Researcher: The target is NADH:ubiquinone oxidoreductase subunit AB1b, from Euteleostomi: MCRKIPSVGVLCRQYGDLPPLTLETIKERVMYVLKLYDKINPEKLQTSSHFMKDLGLDSLDQVEIIMAMEDEFGFEIPDAEAEKLMTPEEIVQYIADKKDVYE

The starting nanobody, numbered sequentially along its chain, is: QVQLQESGGGLVQAGGSLRLSCAASGRTDSIRALGWFRQAPGKEREFVAAVRVSSGFTYNADSVKGRFTISRDNAKNTVSLQMNSLKPEDTAVYYCAAYDASRRPFGGFDYWGQGTQVTVSS

In silico complex, binder last:
Amino acid sequence: MCRKIPSVGVLCRQYGDLPPLTLETIKERVMYVLKLYDKINPEKLQTSSHFMKDLGLDSLDQVEIIMAMEDEFGFEIPDAEAEKLMTPEEIVQYIADKKDVYE
Amino acid sequence: QVQLQESGGGLVQAGGSLRLSCAASGRTDSIRALGWFRQAPGKEREFVAAVRVSSGFTYNADSVKGRFTISRDNAKNTVSLQMNSLKPEDTAVYYCAAYDASRRPFGGFDYWGQGTQVTVSS
């Protein structure tokens, strides 16, 4: 599948235009998505930031974040597992484990 | 593109129970959650409860936890709110809402019913 890149048009290779999944690219994508949430102050966002305790979000916000991560990475997160993910680094580690990413 | 119709509101004595229902119709393929919000006179609208469409998992605001139960009936395309142990402070207009995820990366509760009045007398 090809992905449009605004500055240079369409870049394709056999199975996609995104970098390989690594811990660093997962982290970059998680942080990018979170910075787009209108209730998060990007200046306060760190990988260790707790959604509720540090960022002032509620349980509905956490669900919205999880749904956005499911869409970004293309798989569903079971609710019992999702409710434990309260920081960006926990989300990164969860995605890495599910995608068998170790580096 | 999504229509929401609430029913079941009314007058009830404190300590009583009431069941609200919401029928969803139209183009629901991008709807990821259904929920209930409420607005008391002079106050901001507040979240009450929601259910994820895909899993059926439910979420409740702390103020109603243990007293209100949201449920979804897939066969009838409805969501219900069972309200037990009602208090006068639960008096509000209750709105059904649908979370549309067609925008990325974050959707929103973009669809709302007209509301149904719940009045809890002391």
């Amino acid at each position: 599948m090809c992905r449009k890149i605004p500055s240079v048009g369409v870049l394709c290779r056999q199975y996609g235009d995104l970098p390989p999944l690594t811990l660093e690219t997962i982290k970059e994508r998680v942080m990018y998505v979170l910075k787009l949430y209108d209730k998060i102050n990007p200046e306060k966002l760190q990988t260790s930031s707790h959604f509720m305790k540090d960022l002032g979000l509620d349980s509905l916000d956490q669900v919205e974040i999880i749904m956005a991560m499911e869409d970004e990475f293309g798989f569903e997160i079971p609710d019992a597992e999702a409710e434990k993910l309260m920081t960006p680094e926990e989300i990164v580690q969860y995605i890495a484990d599910k995608k068998d990413v170790y580096e | 593109q999504v229509q929401l119709q609430e029913s079941g509101g009314g007058l009830v004595q404190a300590g009583g129970s009431l069941r609200l229902s919401c029928a969803a119709s139209g183009r629901t393929d991008s709807i990821r959650a259904l929920g209930w919000f409420r607005q008391a006179p002079g106050k901001e609208r507040e979240f009450v409860a929601a259910v994820r469409v895909s899993s059926g998992f439910t979420y409740n605001a702390d103020s109603v936890k243990g007293r209100f139960t949201i449920s979804r009936d897939n066969a009838k395309n409805t969501v219900s709110l069972q309200m037990n142990s009602l208090k006068p402070e639960d008096t509000a207009v209750y709105y059904c809402a649908a979370y549309d995820a067609s925008r990325r990366p974050f959707g929103g509760f973009d669809y709302w019913g007209q509301g149904t009045q719940v009045t809890v007398s002391s």

Modeller: All structures and effects here are expectations from a prediction model, and real binding may differ.

Researcher: The first step mutates the nanobody with R32→Y and Y59→M. In CDR1, R32 touches target M67 and forms salt bridges with E70 and D71. In CDR2, Y59 touches target V63 and hydrogen-bonds to D79. Does this improve or worsen binding?

Modeller: It is predicted to worsen it greatly, and no reliable pose emerges. Losing a positive charge beside two acids is a plausible cause, though the mutations can't be separated.

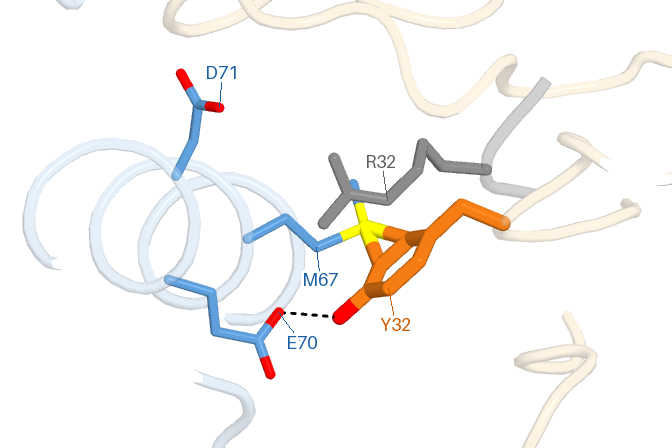
R32→Y near target M67, E70 and D71, with the old side chain gray, the new one orange and target residues blue. Dashes in these pictures mark polar contacts in a single prediction; some don't hold up in repeat predictions, and the text doesn't count them.

Researcher: Do F57→Y and R104→G make it stick better? F57 in CDR2 rests against target D79, and R104 in CDR3 against target D71.

Modeller: No, predicted binding is worse, with an uncertain placement. Tyrosine adds only a hydroxyl, so I suspect glycine, which removes a charge and can loosen the loop.

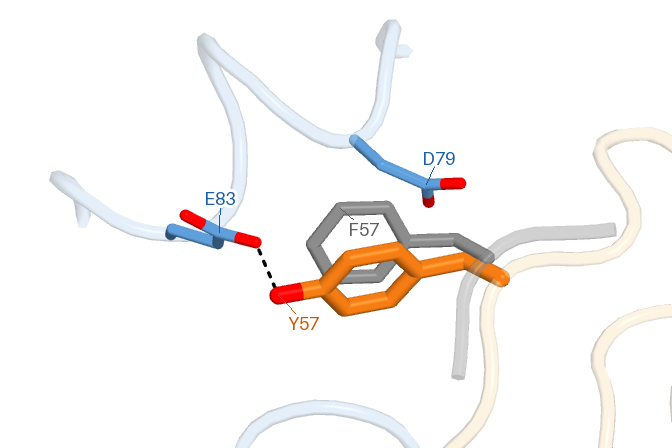
F57→Y near target D79 and E83.

Researcher: Would R32→Q, F57→D and Y99→E improve on the incumbent, still our starting design? Besides the R32 and F57 contacts, this affects Y99 in CDR3, which touches target M67 and hydrogen-bonds to E64.

Modeller: No, the model expects a major setback and finds no convincing pose. Removing a positive charge and adding two negative ones probably repels this acidic surface.

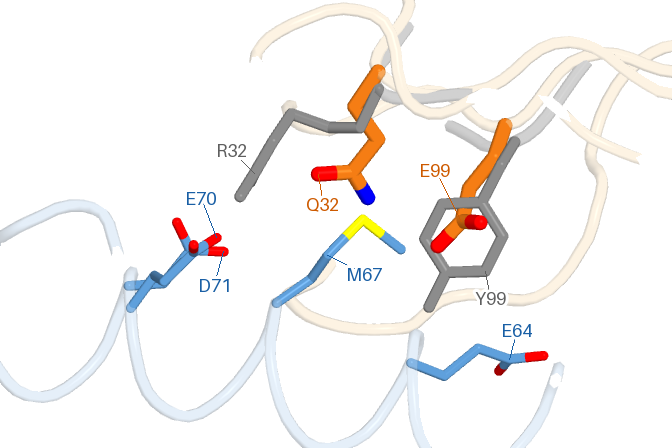
Y99→E and R32→Q overlaid on the earlier pose, near target E64, M67, E70 and D71.

Researcher: What about Y59→N with F106→Y? Y59 reaches target V63 and D79, while F106 in CDR3 nestles among target V33, L36, Y37, E64, I65 and A68.

Modeller: Predicted binding falls sharply, leaving the pose unresolved. The mostly hydrophobic pocket around F106 may not accommodate a hydroxyl, although asparagine could contribute.

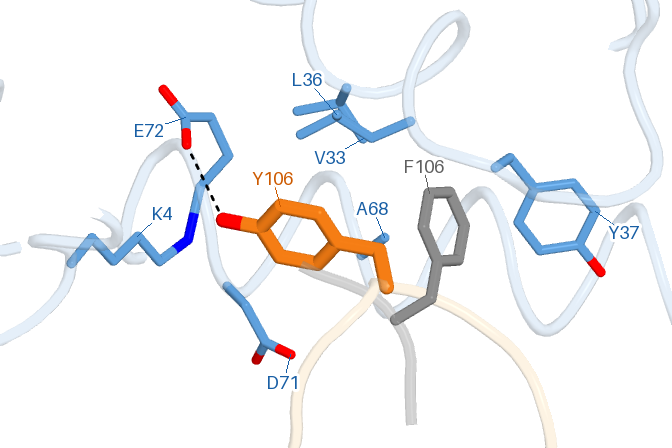
F106→Y near target V33, L36, Y37 and A68.

Researcher: Do F57→W, R104→S and D110→K help? F57 and R104 touch target D79 and D71 respectively, while D110 in CDR3 has no stable contact.

Modeller: No, computed binding is worse, without a dependable pose. Tryptophan may be too bulky, or the other mutations may disturb CDR3.

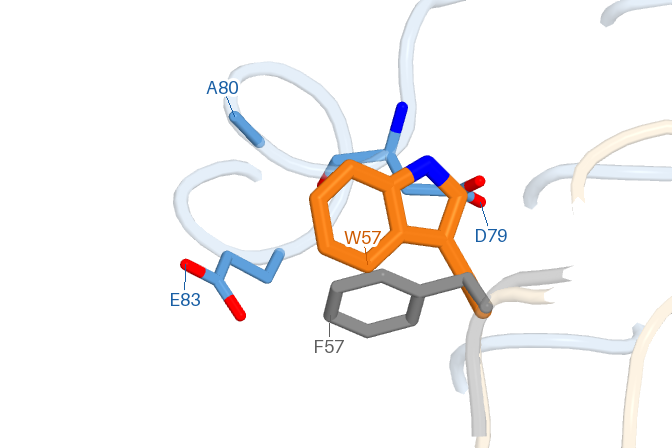
F57→W overlaid on the earlier pose, near target D79, A80 and E83.

Researcher: Would S55→R with Y99→F be an upgrade? S55 in CDR2 hydrogen-bonds to target D79, and Y99 to target E64.

Modeller: No, it is a large predicted setback, with no settled pose. Phenylalanine keeps the ring but lacks the hydroxyl for target E64, which may matter. Arginine's share is unclear.

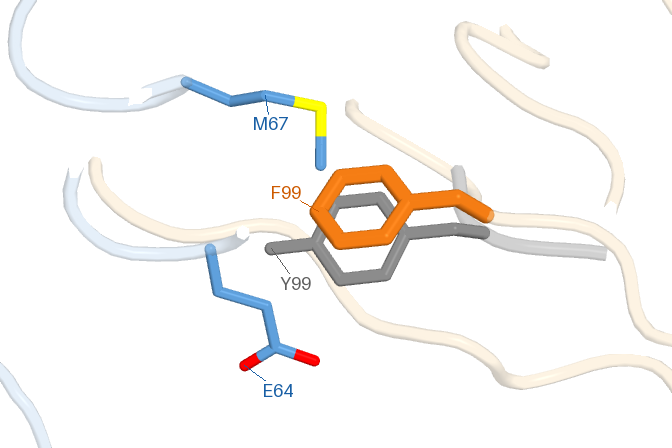
Y99→F near target E64 and M67.

Researcher: How do R104→T and F106→L affect binding? The arginine lies against target D71, and the phenylalanine occupies the hydrophobic pocket.

Modeller: They worsen it in the prediction, and the placement is doubtful. Leucine is hydrophobic but may fill the pocket less well, while threonine could alter the loop.

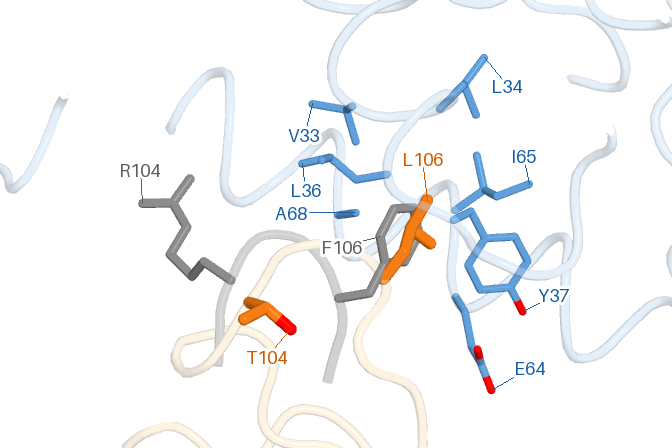
F106→L and R104→T, with target V33, L36, Y37, I65 and A68.

Researcher: Does pairing Y99→F with R104→L tighten binding? Y99 meets target E64 and M67, and R104 meets target D71.

Modeller: No, binding is expected to be much worse, and no pose is trustworthy. Both mutations remove polar groups near target acids, probably a poor trade.

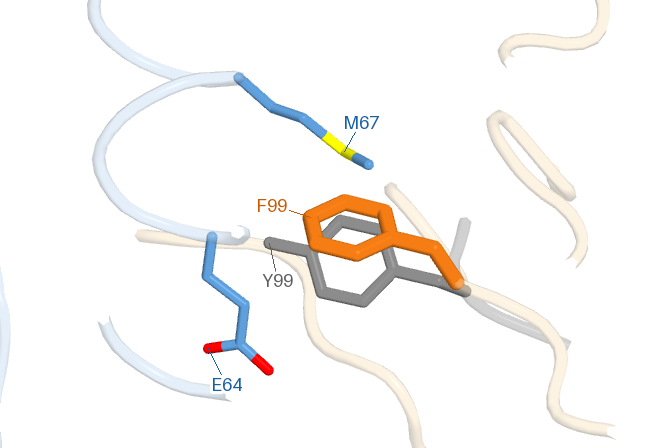
Y99→F beside target E64 and M67.

Researcher: Would S55→R with Y59→K beat the incumbent? Both original residues hydrogen-bond to target D79, and Y59 also touches target V63.

Modeller: No, it is a lateral change in the model, so the incumbent stays. R55 forms a salt bridge with target E76, and K59 lies against target S59 and V63, perhaps offsetting the lost hydrogen bonds. Since R55 is tolerated here, suspicion for its earlier pairing shifts toward Y99→F.

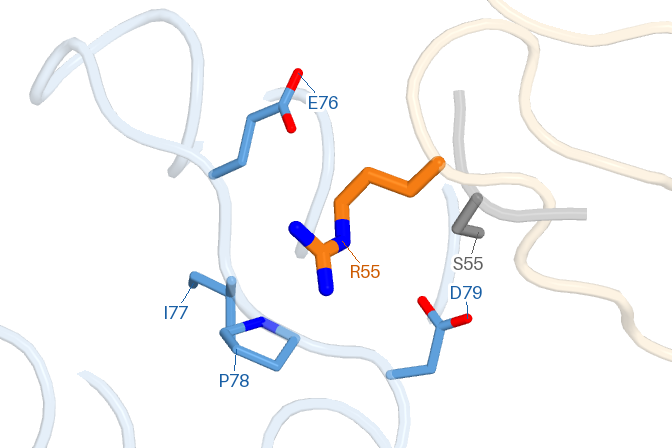
S55→R near target E76, I77, P78 and D79.

Researcher: Do A33→L and F109→Y improve or worsen things? A33 in CDR1 makes no consistent contact, and F109 in CDR3 touches target L60.

Modeller: They improve predicted binding, and both enter the new incumbent. L33 reaches target M67, while Y109 keeps the contact with target L60. The added hydrophobic packing is the likelier explanation, though it isn't isolated.

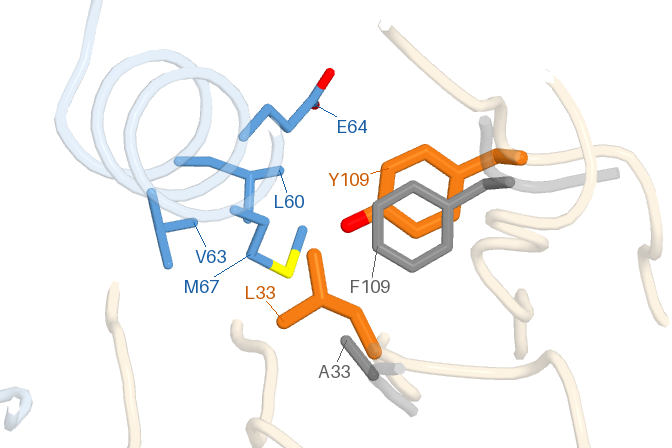
F109→Y and A33→L near target L60, V63, E64 and M67.

Researcher: Does adding F57→Y and Y59→S make it stick better? F57 touches target D79, and Y59 touches target V63 and D79.

Modeller: Yes, modelled binding improves, and both carry forward. Y57 lies against target V63, D79 and E83, hydrogen-bonding to E83. The binder's S59 only grazes target S59 and V63, while its R52 packs against target V63. The smaller serine may let its neighbours settle closer. Evidently Y57 can be accommodated, which points toward R104→G in its earlier pairing.

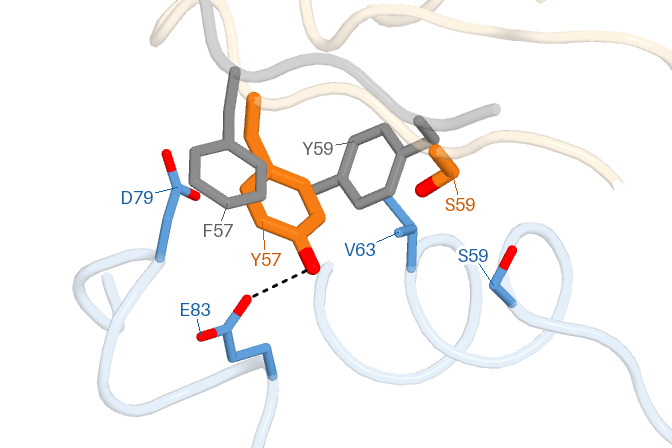
F57→Y and Y59→S near target S59, V63, D79 and E83.

Researcher: Would R52→I with Y99→K improve our hit? R52 in CDR2 touches target V63 and M67 and forms salt bridges with E70 and D79. Y99 currently packs against target E64 and M67.

Modeller: No, the prediction is a severe setback, with no credible pose. Isoleucine cannot form those salt bridges, and lysine, despite the nearby acid, may not replace the ring's packing.

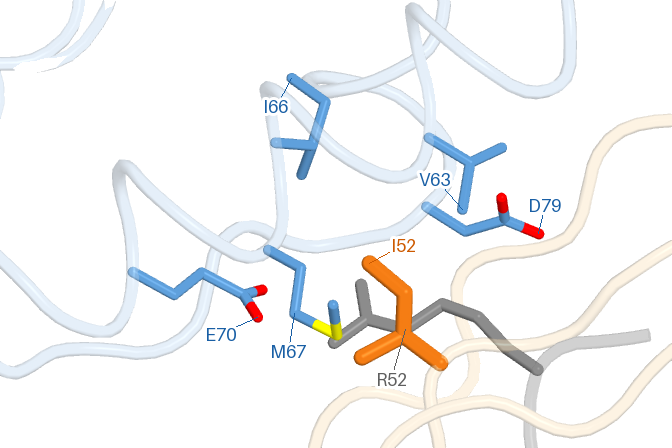
R52→I near target V63, M67, E70 and D79.

Researcher: What do Y57→F, S59→T and F106→R do? Y57 hydrogen-bonds to target E83, the binder's S59 grazes target S59 and V63, and F106 fills the pocket.

Modeller: They greatly worsen predicted binding. R106 merely brushes target Y37, D38 and E64. F57 still touches target D79 and E83 but lacks the hydrogen bond, while T59 gains one to target S59. The binder's R52 loses target V63, and its R104 loses target D71. Vacating the pocket probably costs most, since a charged side chain suits it poorly.

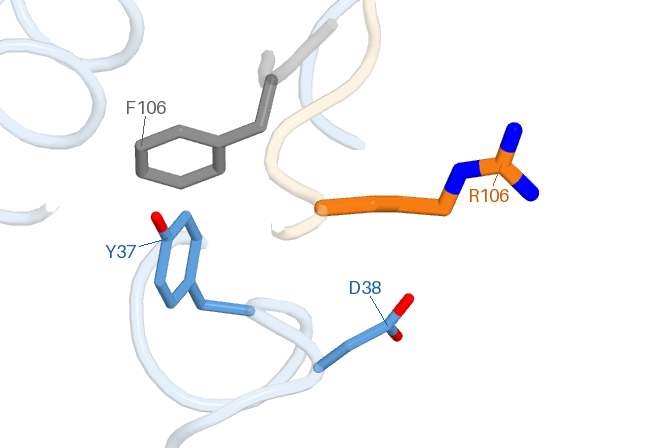
F106→R near target Y37 and D38, with the old binder overlaid on the new pose.

Researcher: Do A50→V, S55→W and F106→Y strengthen binding? A50 in CDR2 skims target L60, S55 hydrogen-bonds to target D79, and F106 sits in the pocket.

Modeller: No, expected binding is far worse, and the pose is undetermined. Both variants carrying Y106 fare badly, consistent with a pocket that dislikes the hydroxyl, but added bulk in CDR2 could also interfere.

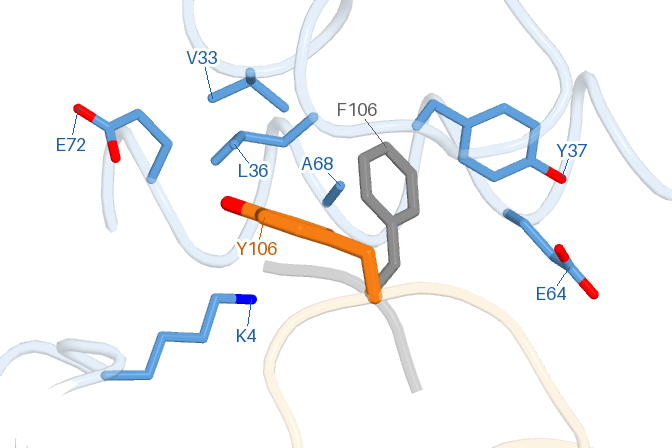
F106→Y with target V33, L36, Y37, E64 and A68.

Researcher: Would A101→K, R103→S and Y109→F, all in CDR3, be an improvement? A101 and R103 have no lasting target contact, and Y109 touches target L60.

Modeller: Yes, a predicted improvement, making this the incumbent. K101 has no stable contact, S103 grazes target K4, and the restored F109 still touches target L60. The binder's Y99 regains its hydrogen bond to target E64, but R52 loses its salt bridge to target D79, and R104 leaves target D71. These contacts don't clearly explain the gain, though removing an arginine near target K4 might ease repulsion.

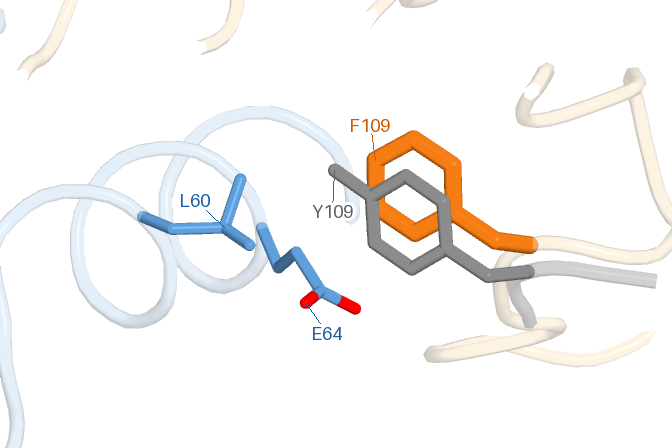
Y109→F near target L60 and E64.

Researcher: Are L33→F and Y57→K helpful or harmful? L33 touches target M67, and Y57 spans target V63, D79 and E83.

Modeller: Very harmful in the model, which cannot place the binder reliably. Phenylalanine may crowd the space where leucine fits, and lysine gives up the aromatic packing.

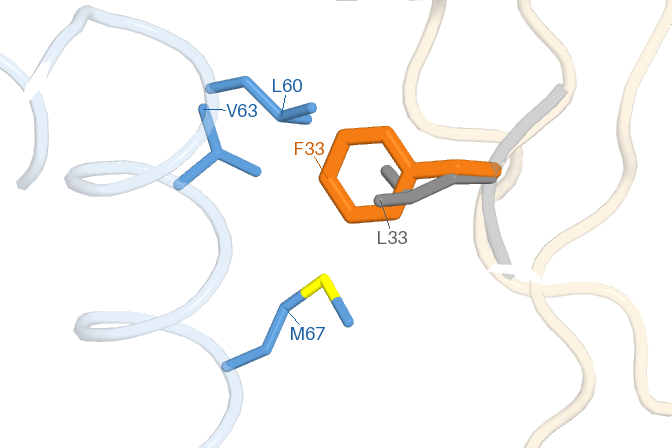
L33→F overlaid on the earlier pose, near target L60, V63 and M67.

Researcher: Do R32→V and P105→N give a better grip? R32 touches target M67 and pairs with D71, while P105 in CDR3 rests on target P6 and L36.

Modeller: No, computed binding is much worse, with no clear pose. Valine cannot keep the salt bridge, and losing proline may relax the loop that presents the binder's F106.

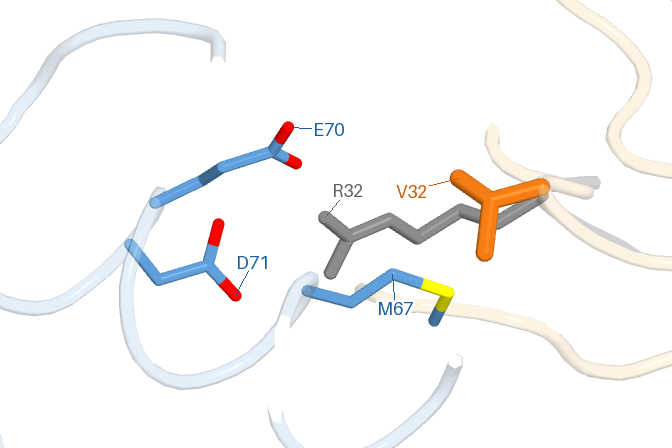
R32→V overlaid on the earlier pose, near target M67, E70 and D71.

Researcher: Would Y57→R with Y99→F improve on the incumbent? The tyrosines hydrogen-bond to target E83 and E64 respectively, and both also pack against the target.

Modeller: No, it is a predicted setback. R57 still touches target V63, D79 and E83, but hydrogen-bonds to Q62 instead. F99 keeps only target M67. The binder's P105 moves from target P6 and L36 to E64, while its R32 gains a salt bridge to target E70 and a hydrogen bond to the M67 backbone. Those gains apparently don't repay the lost tyrosine interactions.

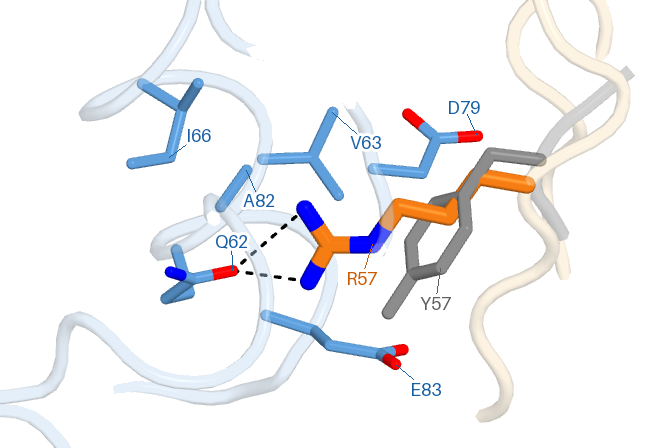
Y57→R near target Q62, V63, D79 and E83.

Researcher: Which design is best overall?

Modeller: The incumbent carrying A33→L, F57→Y, Y59→S, A101→K and R103→S. It has a confident modelled interface and is predicted to bind far better than the start: QVQLQESGGGLVQAGGSLRLSCAASGRTDSIRLLGWFRQAPGKEREFVAAVRVSSGYTSNADSVKGRFTISRDNAKNTVSLQMNSLKPEDTAVYYCAAYDKSSRPFGGFDYWGQGTQVTVSS

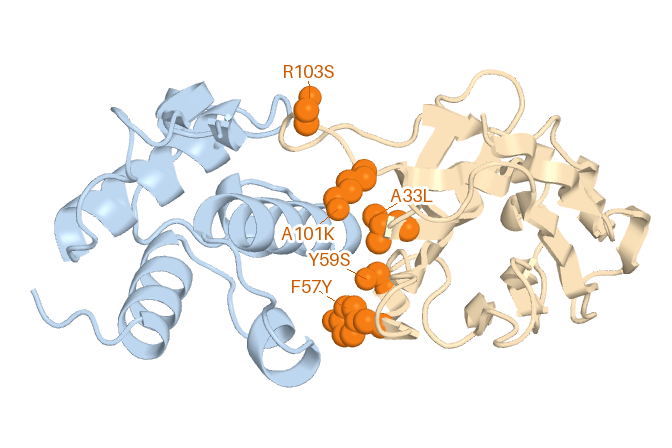
The final complex, with the target pale blue, the binder pale orange and side chains differing from the start as orange spheres.

Researcher: What does this target want from a binder?

Modeller: The predictions favor hydrophobic packing bordered by partners for the target's acids, though mutations always came in groups, so individual roles are inferred. On the binder, they favor F106 in the pocket around target V33, L36, Y37, I65 and A68, with P105 alongside. Leucine at binder position 33 suits target M67, while framework F37 and F47 and an aromatic residue at 109 cover target L60.

The binder's R32 and R52 supply positive charges for target D71 and E70. Its Y57 and Y99 combine ring packing with hydrogen bonds to target E83 and E64. Small serines work at binder positions 55, which hydrogen-bonds to target D79, and 59, beside Y57.

The predictions argue against adding acids facing this surface, removing R32 or R52, replacing Y99, or putting a polar or smaller side chain at 106. Positive charge alone seems no substitute for a well-fitted ring.